The target was the Replication initiator A N-terminal domain-containing protein from Bacillota.

Target sequence: MKTFCKLTTQSPAASYVPLPRFLLQDEALRGISNDAKVLYALLLDRASISRQNGYVEPDGTIRLYFTLEQAQTKLHRSRQSATRIFRELEYSDLII

Starting minibinder sequence: PDEYEIEVSEKEVKEAYDNPENGYMSVEEYLKRSAEKGKELSDEEFMKLLEGYEKKLKEKGLIQ

The predicted pose of the binder on its target:
Amino acid sequence: MKTFCKLTTQSPAASYVPLPRFLLQDEALRGISNDAKVLYALLLDRASISRQNGYVEPDGTIRLYFTLEQAQTKLHRSRQSATRIFRELEYSDLII
Amino acid sequence: PDEYEIEVSEKEVKEAYDNPENGYMSVEEYLKRSAEKGKELSDEEFMKLLEGYEKKLKEKGLIQ
């Protein structure tokens, strides 16, 4: 059986990240902002790098540290907006 | 809090990258357009950006 689709060893450009389908389909998540969905995708991209480097805890957990200032800079948002976006992810149980 | 400790499961990361049905988002393009707009993109704009990039990748044979 031959594969008709080939993933390259190059990921999509560094600014392109996978967006999990459940962020688009899960009714419980339909209310979170598109900014929050983008932040989550960025967090997954960071986590993939940690995974590649072997920074995975024995139970399968990957821990990331992300400052509010980093989120403001990446998202081009005020501190208040960045805080709200993180709260959206927390209340949706997408982050702790 | 000034710093967030975030936990993501390895399983979730693998799902995001291994599932061919997941979309790929142009984060750079989203952020550029949202900054010009001064607010988040609408659901319609968001989906158009996602679909447009997926079509480009399929045309180049980089995904299914």

All structures, and all judgments of whether a swap strengthened, weakened or preserved binding, were computed rather than measured.

## Candidate 1: V13T/E21H

For V13T/E21H, the predicted outcome was essentially no change in affinity. In the binder's first helix, threonine lay against target A47 and S48 just as the similarly shaped valine had. In the following loop, E21 had made a backbone hydrogen bond to target R21, which histidine only grazed. The starting sequence remained the working design.

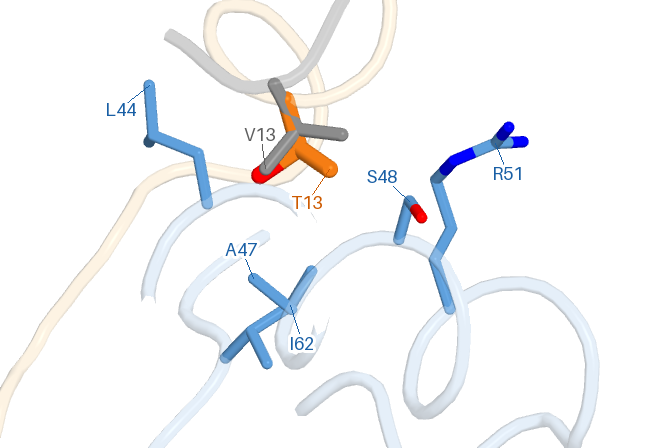
V13T beside target A47, S48 and R51, with the old side chain gray, the new one orange and target residues blue. Each close-up shows one of several predicted models, with close polar atoms joined by dashes; some don't hold up in repeat predictions, and the text doesn't count them.

## Candidate 2: N22E/L31K/L41I

Modeling suggested that, upon N22E/L31K/L41I, the binder lost much of its affinity. Binder loop residues N22 and L41 had hydrogen-bonded to target R21 and N34, respectively, while L31 in the second helix had rested on target K74 and L75. A charge at that leucine contact may have been costly, but no reliable complex emerged to show it. The swaps were discarded.

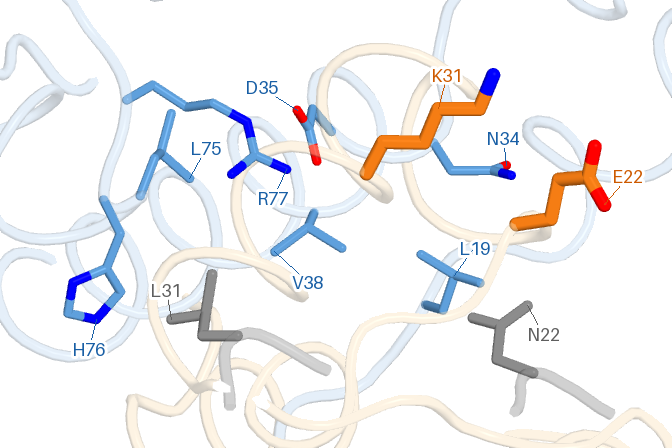
L31K and N22E laid onto the earlier pose, near target L19, V38 and L75.

## Candidate 3: G23Y/L62I

Between the working design and the G23Y/L62I variant, neither was predicted to bind better. Tyrosine leaned on target P18, and the backbone hydrogen bond with target L19 passed from binder position 23 to Y24, so the loop seemed to trade one arrangement for a comparable one. Near the binder's C terminus, either residue at 62 only brushed target L7. Neither swap was kept.

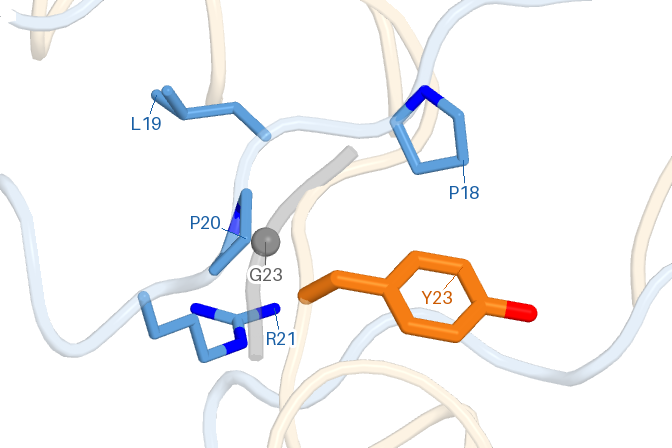
G23Y beside target P18, L19, P20 and R21.

## Candidate 4: G23S/M25P/L62I

The computed effect of G23S/M25P/L62I on binding was favorable. Binder loop residues G23 and M25 had made backbone hydrogen bonds with target L19 and V17; serine and proline instead lay against target P18 and Y16. Binder N22 now paired its backbone with that of target R21, and binder D18 gained a salt bridge to target R51, while I62 stayed peripheral.

Replacing glycine and adding proline both restrict a backbone, which may have steadied the loop, although no single swap could be credited. This became the working design.

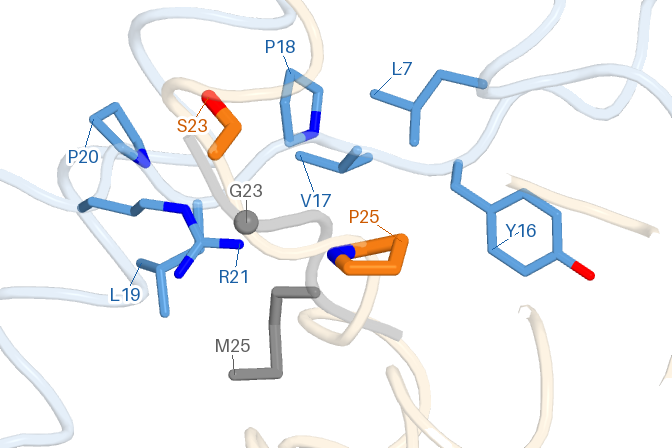
G23S and M25P along the target segment from Y16 to R21.

## Candidate 5: I62L

Calculations indicated that the reversion I62L was neutral toward complex formation. Isoleucine had skimmed target K6 and T9, and leucine found no lasting partner. This suggested that the preceding gain had come from the swaps at 23 and 25. The working design kept I62.

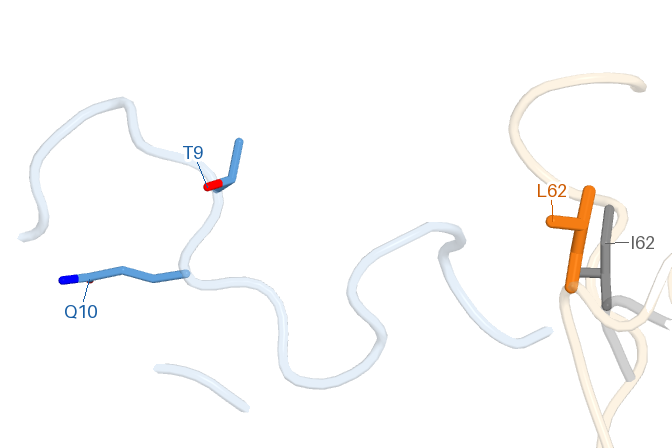
I62L near target T9 and Q10.

## Candidate 6: S9A/L50F/E54K

For S9A/L50F/E54K, the prediction was a large loss of affinity. Binder S9, on the strand, had scarcely reached target G60. In the third helix, however, L50 had nestled against target L19 and L24, and E54 had formed a salt bridge with target R21. Phenylalanine may have crowded the leucines and lysine repelled the arginine, but the variant could not be placed with confidence. It was dropped.

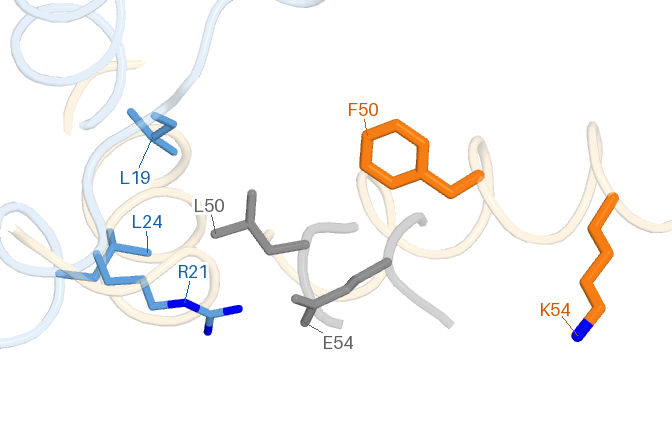
L50F and E54K laid onto the earlier pose, beside target L19, R21 and L24.

## Candidate 7: Y4F

With Y4F, modeling suggested that the binder lost affinity. This strand position kept its backbone hydrogen bond with target F66 and its contact with F86, and the ring added packing against target F66 and L68. Elsewhere, binder V8 lost target A47 and binder E28 lost target V17, though other contacts formed. The local contacts did not explain why removing the hydroxyl hurt. Y4 was retained.

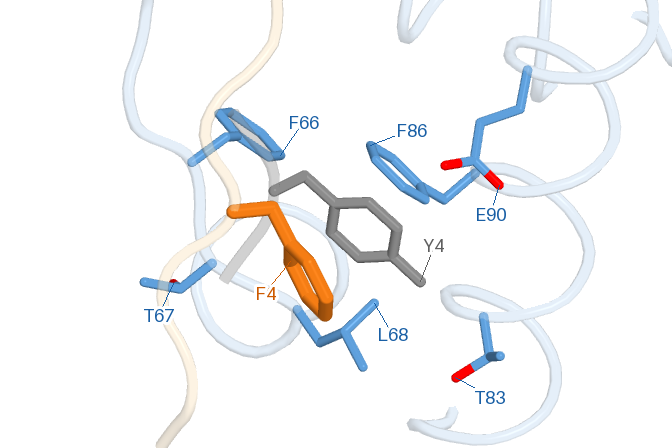
Y4F among target F66, L68, F86 and E90.

## Candidate 8: Y17F

Neither the working design nor its Y17F variant emerged as the better predicted binder. In the first helix, phenylalanine gave up tyrosine's hydrogen bond to target D45, but still lay against target P18, D45 and S48 and also reached L44. Ring packing thus appeared to matter more here than the hydroxyl. The working design kept Y17.

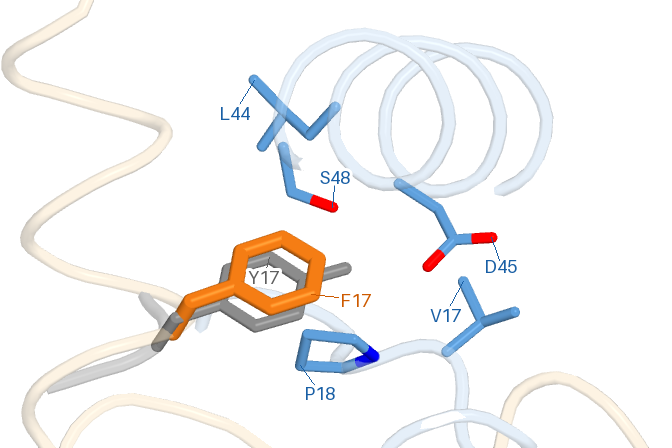
Y17F beside target P18, L44, D45 and S48.

## Candidate 9: P20M

The modeled effect of P20M on binding was favorable. Proline, in the loop after the first helix, had no persistent target contact, and methionine only grazed target Y16. Farther along, binder V27 gained a backbone hydrogen bond with target V17 and packing against V38, while binder E28 lost its hold on V17. The benefit was probably indirect, perhaps from the loop settling differently without proline. M20 was carried forward.

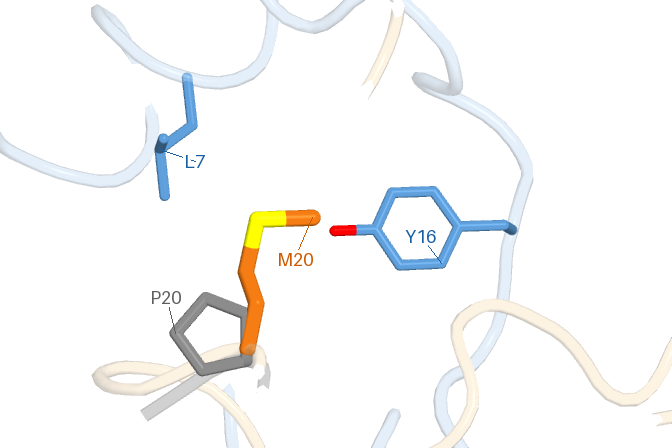
P20M near target L7 and Y16.

## Candidate 10: V13L/S34D

Calculations indicated that V13L/S34D strongly disfavored complex formation. Binder V13 had fitted against target A47, S48 and R51, a site that had tolerated threonine but might not hold the longer leucine. Binder S34, in the second helix, had only brushed target R77. With no dependable bound structure, the blame could not be divided, and both swaps were rejected.

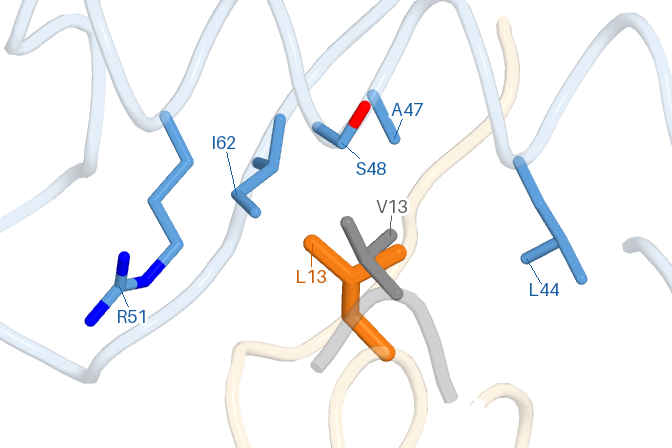
V13L beside target A47, S48, R51 and I62.

## Candidate 11: L31P/L50V

For L31P/L50V, the predicted outcome was a steep fall in affinity. Binder L31 had covered target V38 and L75, and binder L50 had met target L19. Both swaps shortened hydrophobic side chains, and proline could also have distorted the second helix, though no credible binding arrangement was found to confirm this. Both leucines stayed.

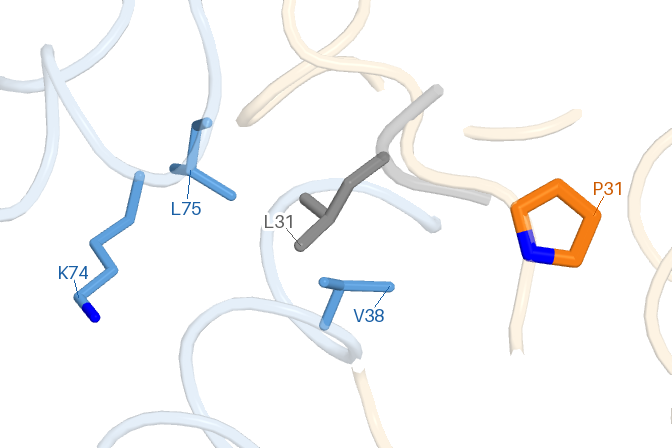
L31P laid onto the earlier pose, beside target V38, K74 and L75.

## Candidate 12: E12I/M47L

Modeling suggested that the binder gained affinity upon E12I/M47L. In the first helix, E12 had made only glancing contact with target F22, Y40 and L44, whereas isoleucine settled against F22 and L44. In the third helix, leucine at 47 touched target L24 less than methionine had. Matching a nonpolar side chain to a nonpolar patch made E12I the likelier contributor, but it was not tested alone. Both swaps entered the working design.

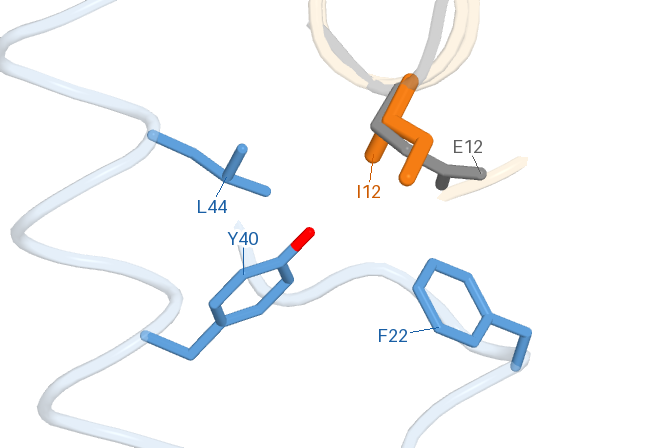
E12I beside target F22, Y40 and L44.

## Candidate 13: Y17M/S34E/Y53L

Of the working design and the Y17M/S34E/Y53L variant, the better predicted binder was by far the working design. Binder Y17 had contacted target P18, L44 and S48 and hydrogen-bonded to D45, while Y53 in the third helix had rested on target Y16. Losing two aromatic rings plausibly mattered more than changing the lightly engaged S34, but the variant's placement was too uncertain to tell. It was set aside.

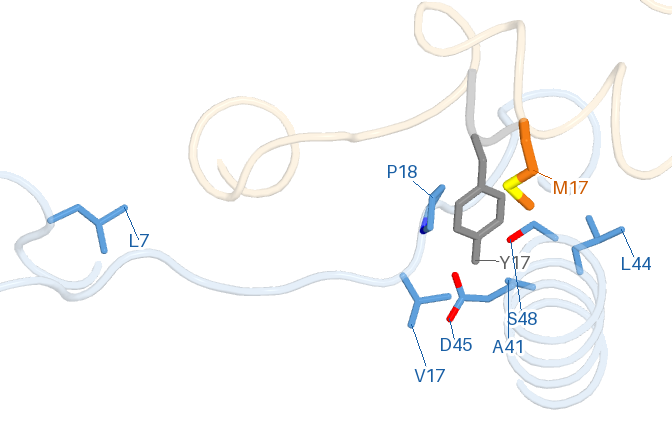
Y17M among target P18, L44, D45 and S48.

## Candidate 14: E7Y/K14E

The computed effect of E7Y/K14E on binding was severely detrimental. On the binder's strand, tyrosine still touched target T61 and R63 but lost glutamate's salt bridge to R63 and its contact with I96. Binder E5 lost its bridge to the same arginine. In the first helix, position 14 lay against target R51 with either charge, so the broken ion pairs seemed the likelier cause. Neither swap was adopted.

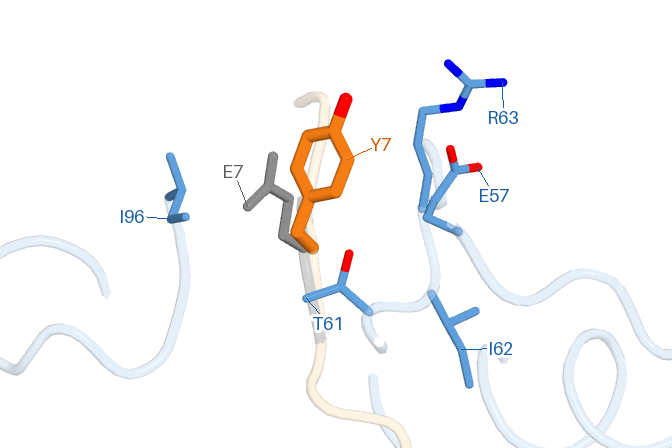
E7Y beside target T61, R63 and I96.

## Candidate 15: S34G/E40R

By calculation, S34G/E40R disfavored complex formation. Binder loop residue E40 had hydrogen-bonded to the backbone of target N34 and D35, despite sharing D35's charge. Arginine made a salt bridge with D35 but forfeited those bonds and approached the positive target residues R77 and R84. That trade may have been a poor one, and glycine at 34, still hardly touching the target, may have loosened the second helix. The working design stood.

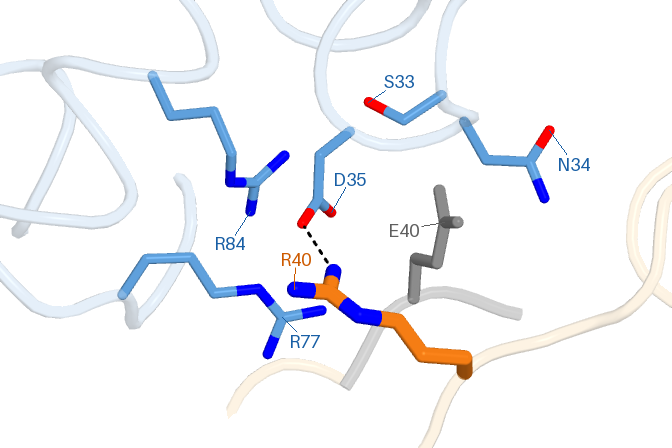
E40R near target N34, D35, R77 and R84.

## Candidate 16: S26L

For S26L, the prediction was a large loss of affinity. Serine, just before the second helix, had sat against target Y16, whereas leucine found no stable contact. Binder V27 also lost its backbone hydrogen bond with target V17, and binder Y24 its packing on target L19. Although binder E28 gained contacts, the larger side chain apparently disturbed the fit of the whole loop. S26 was retained.

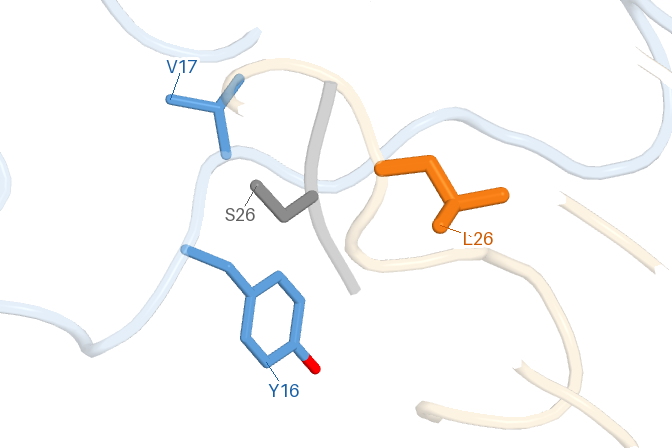
S26L beside target Y16 and V17.

## Candidate 17: M20P/P25I/S26D

Upon M20P/P25I/S26D, modeling suggested that affinity dropped sharply. Within the loop, isoleucine gained a backbone hydrogen bond with target V17 and packing against V17 and L19, but aspartate lost serine's contact with target Y16. Position 20 remained unengaged, and binder D18 lost its salt bridge to target R51. Undoing P20M and replacing S26 may have outweighed the new contacts. The candidate was discarded.

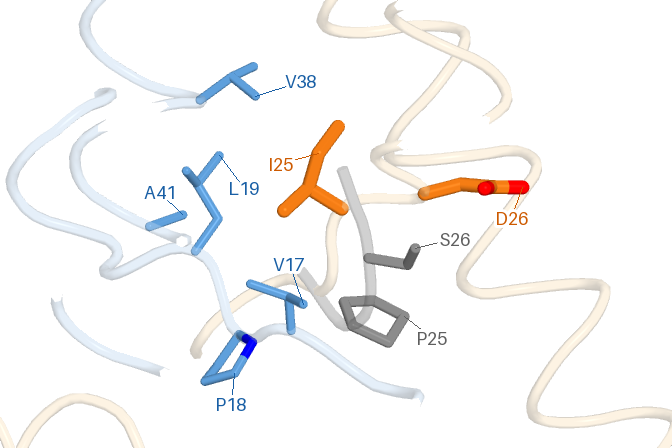
P25I and S26D near target V17, P18 and L19, with the old binder laid onto the new pose.

## Candidate 18: Y17F/S23G/P25K

Compared with the Y17F/S23G/P25K variant, the working design was predicted to bind far better. Phenylalanine kept the ring contacts without the hydrogen bonds to target D45, glycine remained lightly engaged, and lysine lost proline's slight contact with target Y16, V17 and P18. Binder E21 and N22 both lost hydrogen bonds to target R21. Because Y17F alone had been neutral earlier, a more flexible loop was the likelier cause. The swaps were not kept.

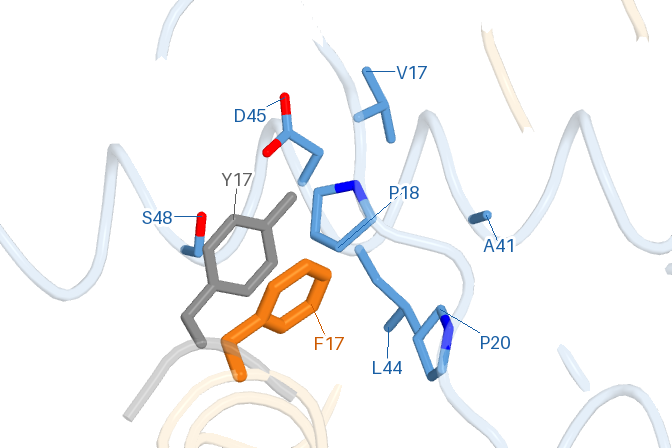
Y17F among target P18, P20, L44, D45 and S48.

## What the predictions favored

The best design overall was candidate 12, carrying E12I/P20M/G23S/M25P/M47L/L62I. It was predicted to bind far better than the starting design, with a confidently modeled interface.

Final sequence: PDEYEIEVSEKIVKEAYDNMENSYPSVEEYLKRSAEKGKELSDEEFLKLLEGYEKKLKEKGIIQ

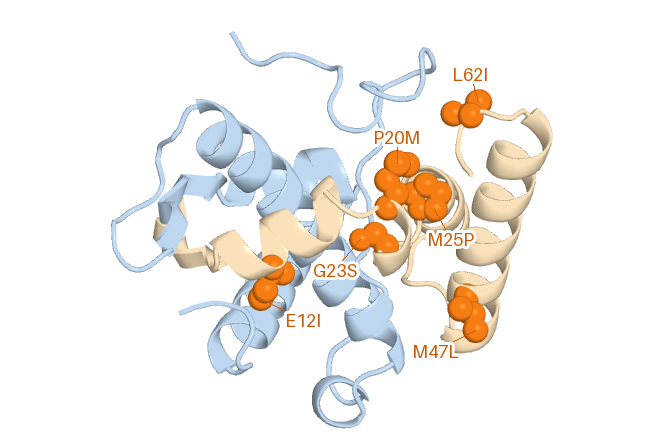
The final complex, with the target pale blue, the binder pale orange and side chains that differ from the start as orange spheres.

The predictions favored a binder strand whose backbone, at positions 4, 6 and 8, paired with target F66, L64 and I62. Tyrosine was preferred to phenylalanine at 4, and glutamates at 5 and 7 complemented target R63. In the first helix, the favored pattern was a nonpolar residue at 12 for target F22 and L44, a small branched one at 13 for target A47 and S48, and an aromatic ring at 17, with or without a hydroxyl.

The loop along target residues 16 to 21 seemed to depend on its backbone shape, and fared best with methionine at 20, serines at 23 and 26, and proline at 25. Beyond it, the best design kept leucines at 31 and 50 on hydrophobic patches, Y53 against target Y16, E40 at the backbone of target N34 and D35, and E54 opposite target R21, although these were varied only in combination.

The predictions argued against leucine at 26 and proline at 20 and, less directly, against extra bulk at 13 or 50, charge or proline at 31, and charge reversal at 40 or 54. A new contact or salt bridge was often not enough when established hydrogen bonds were lost along with it.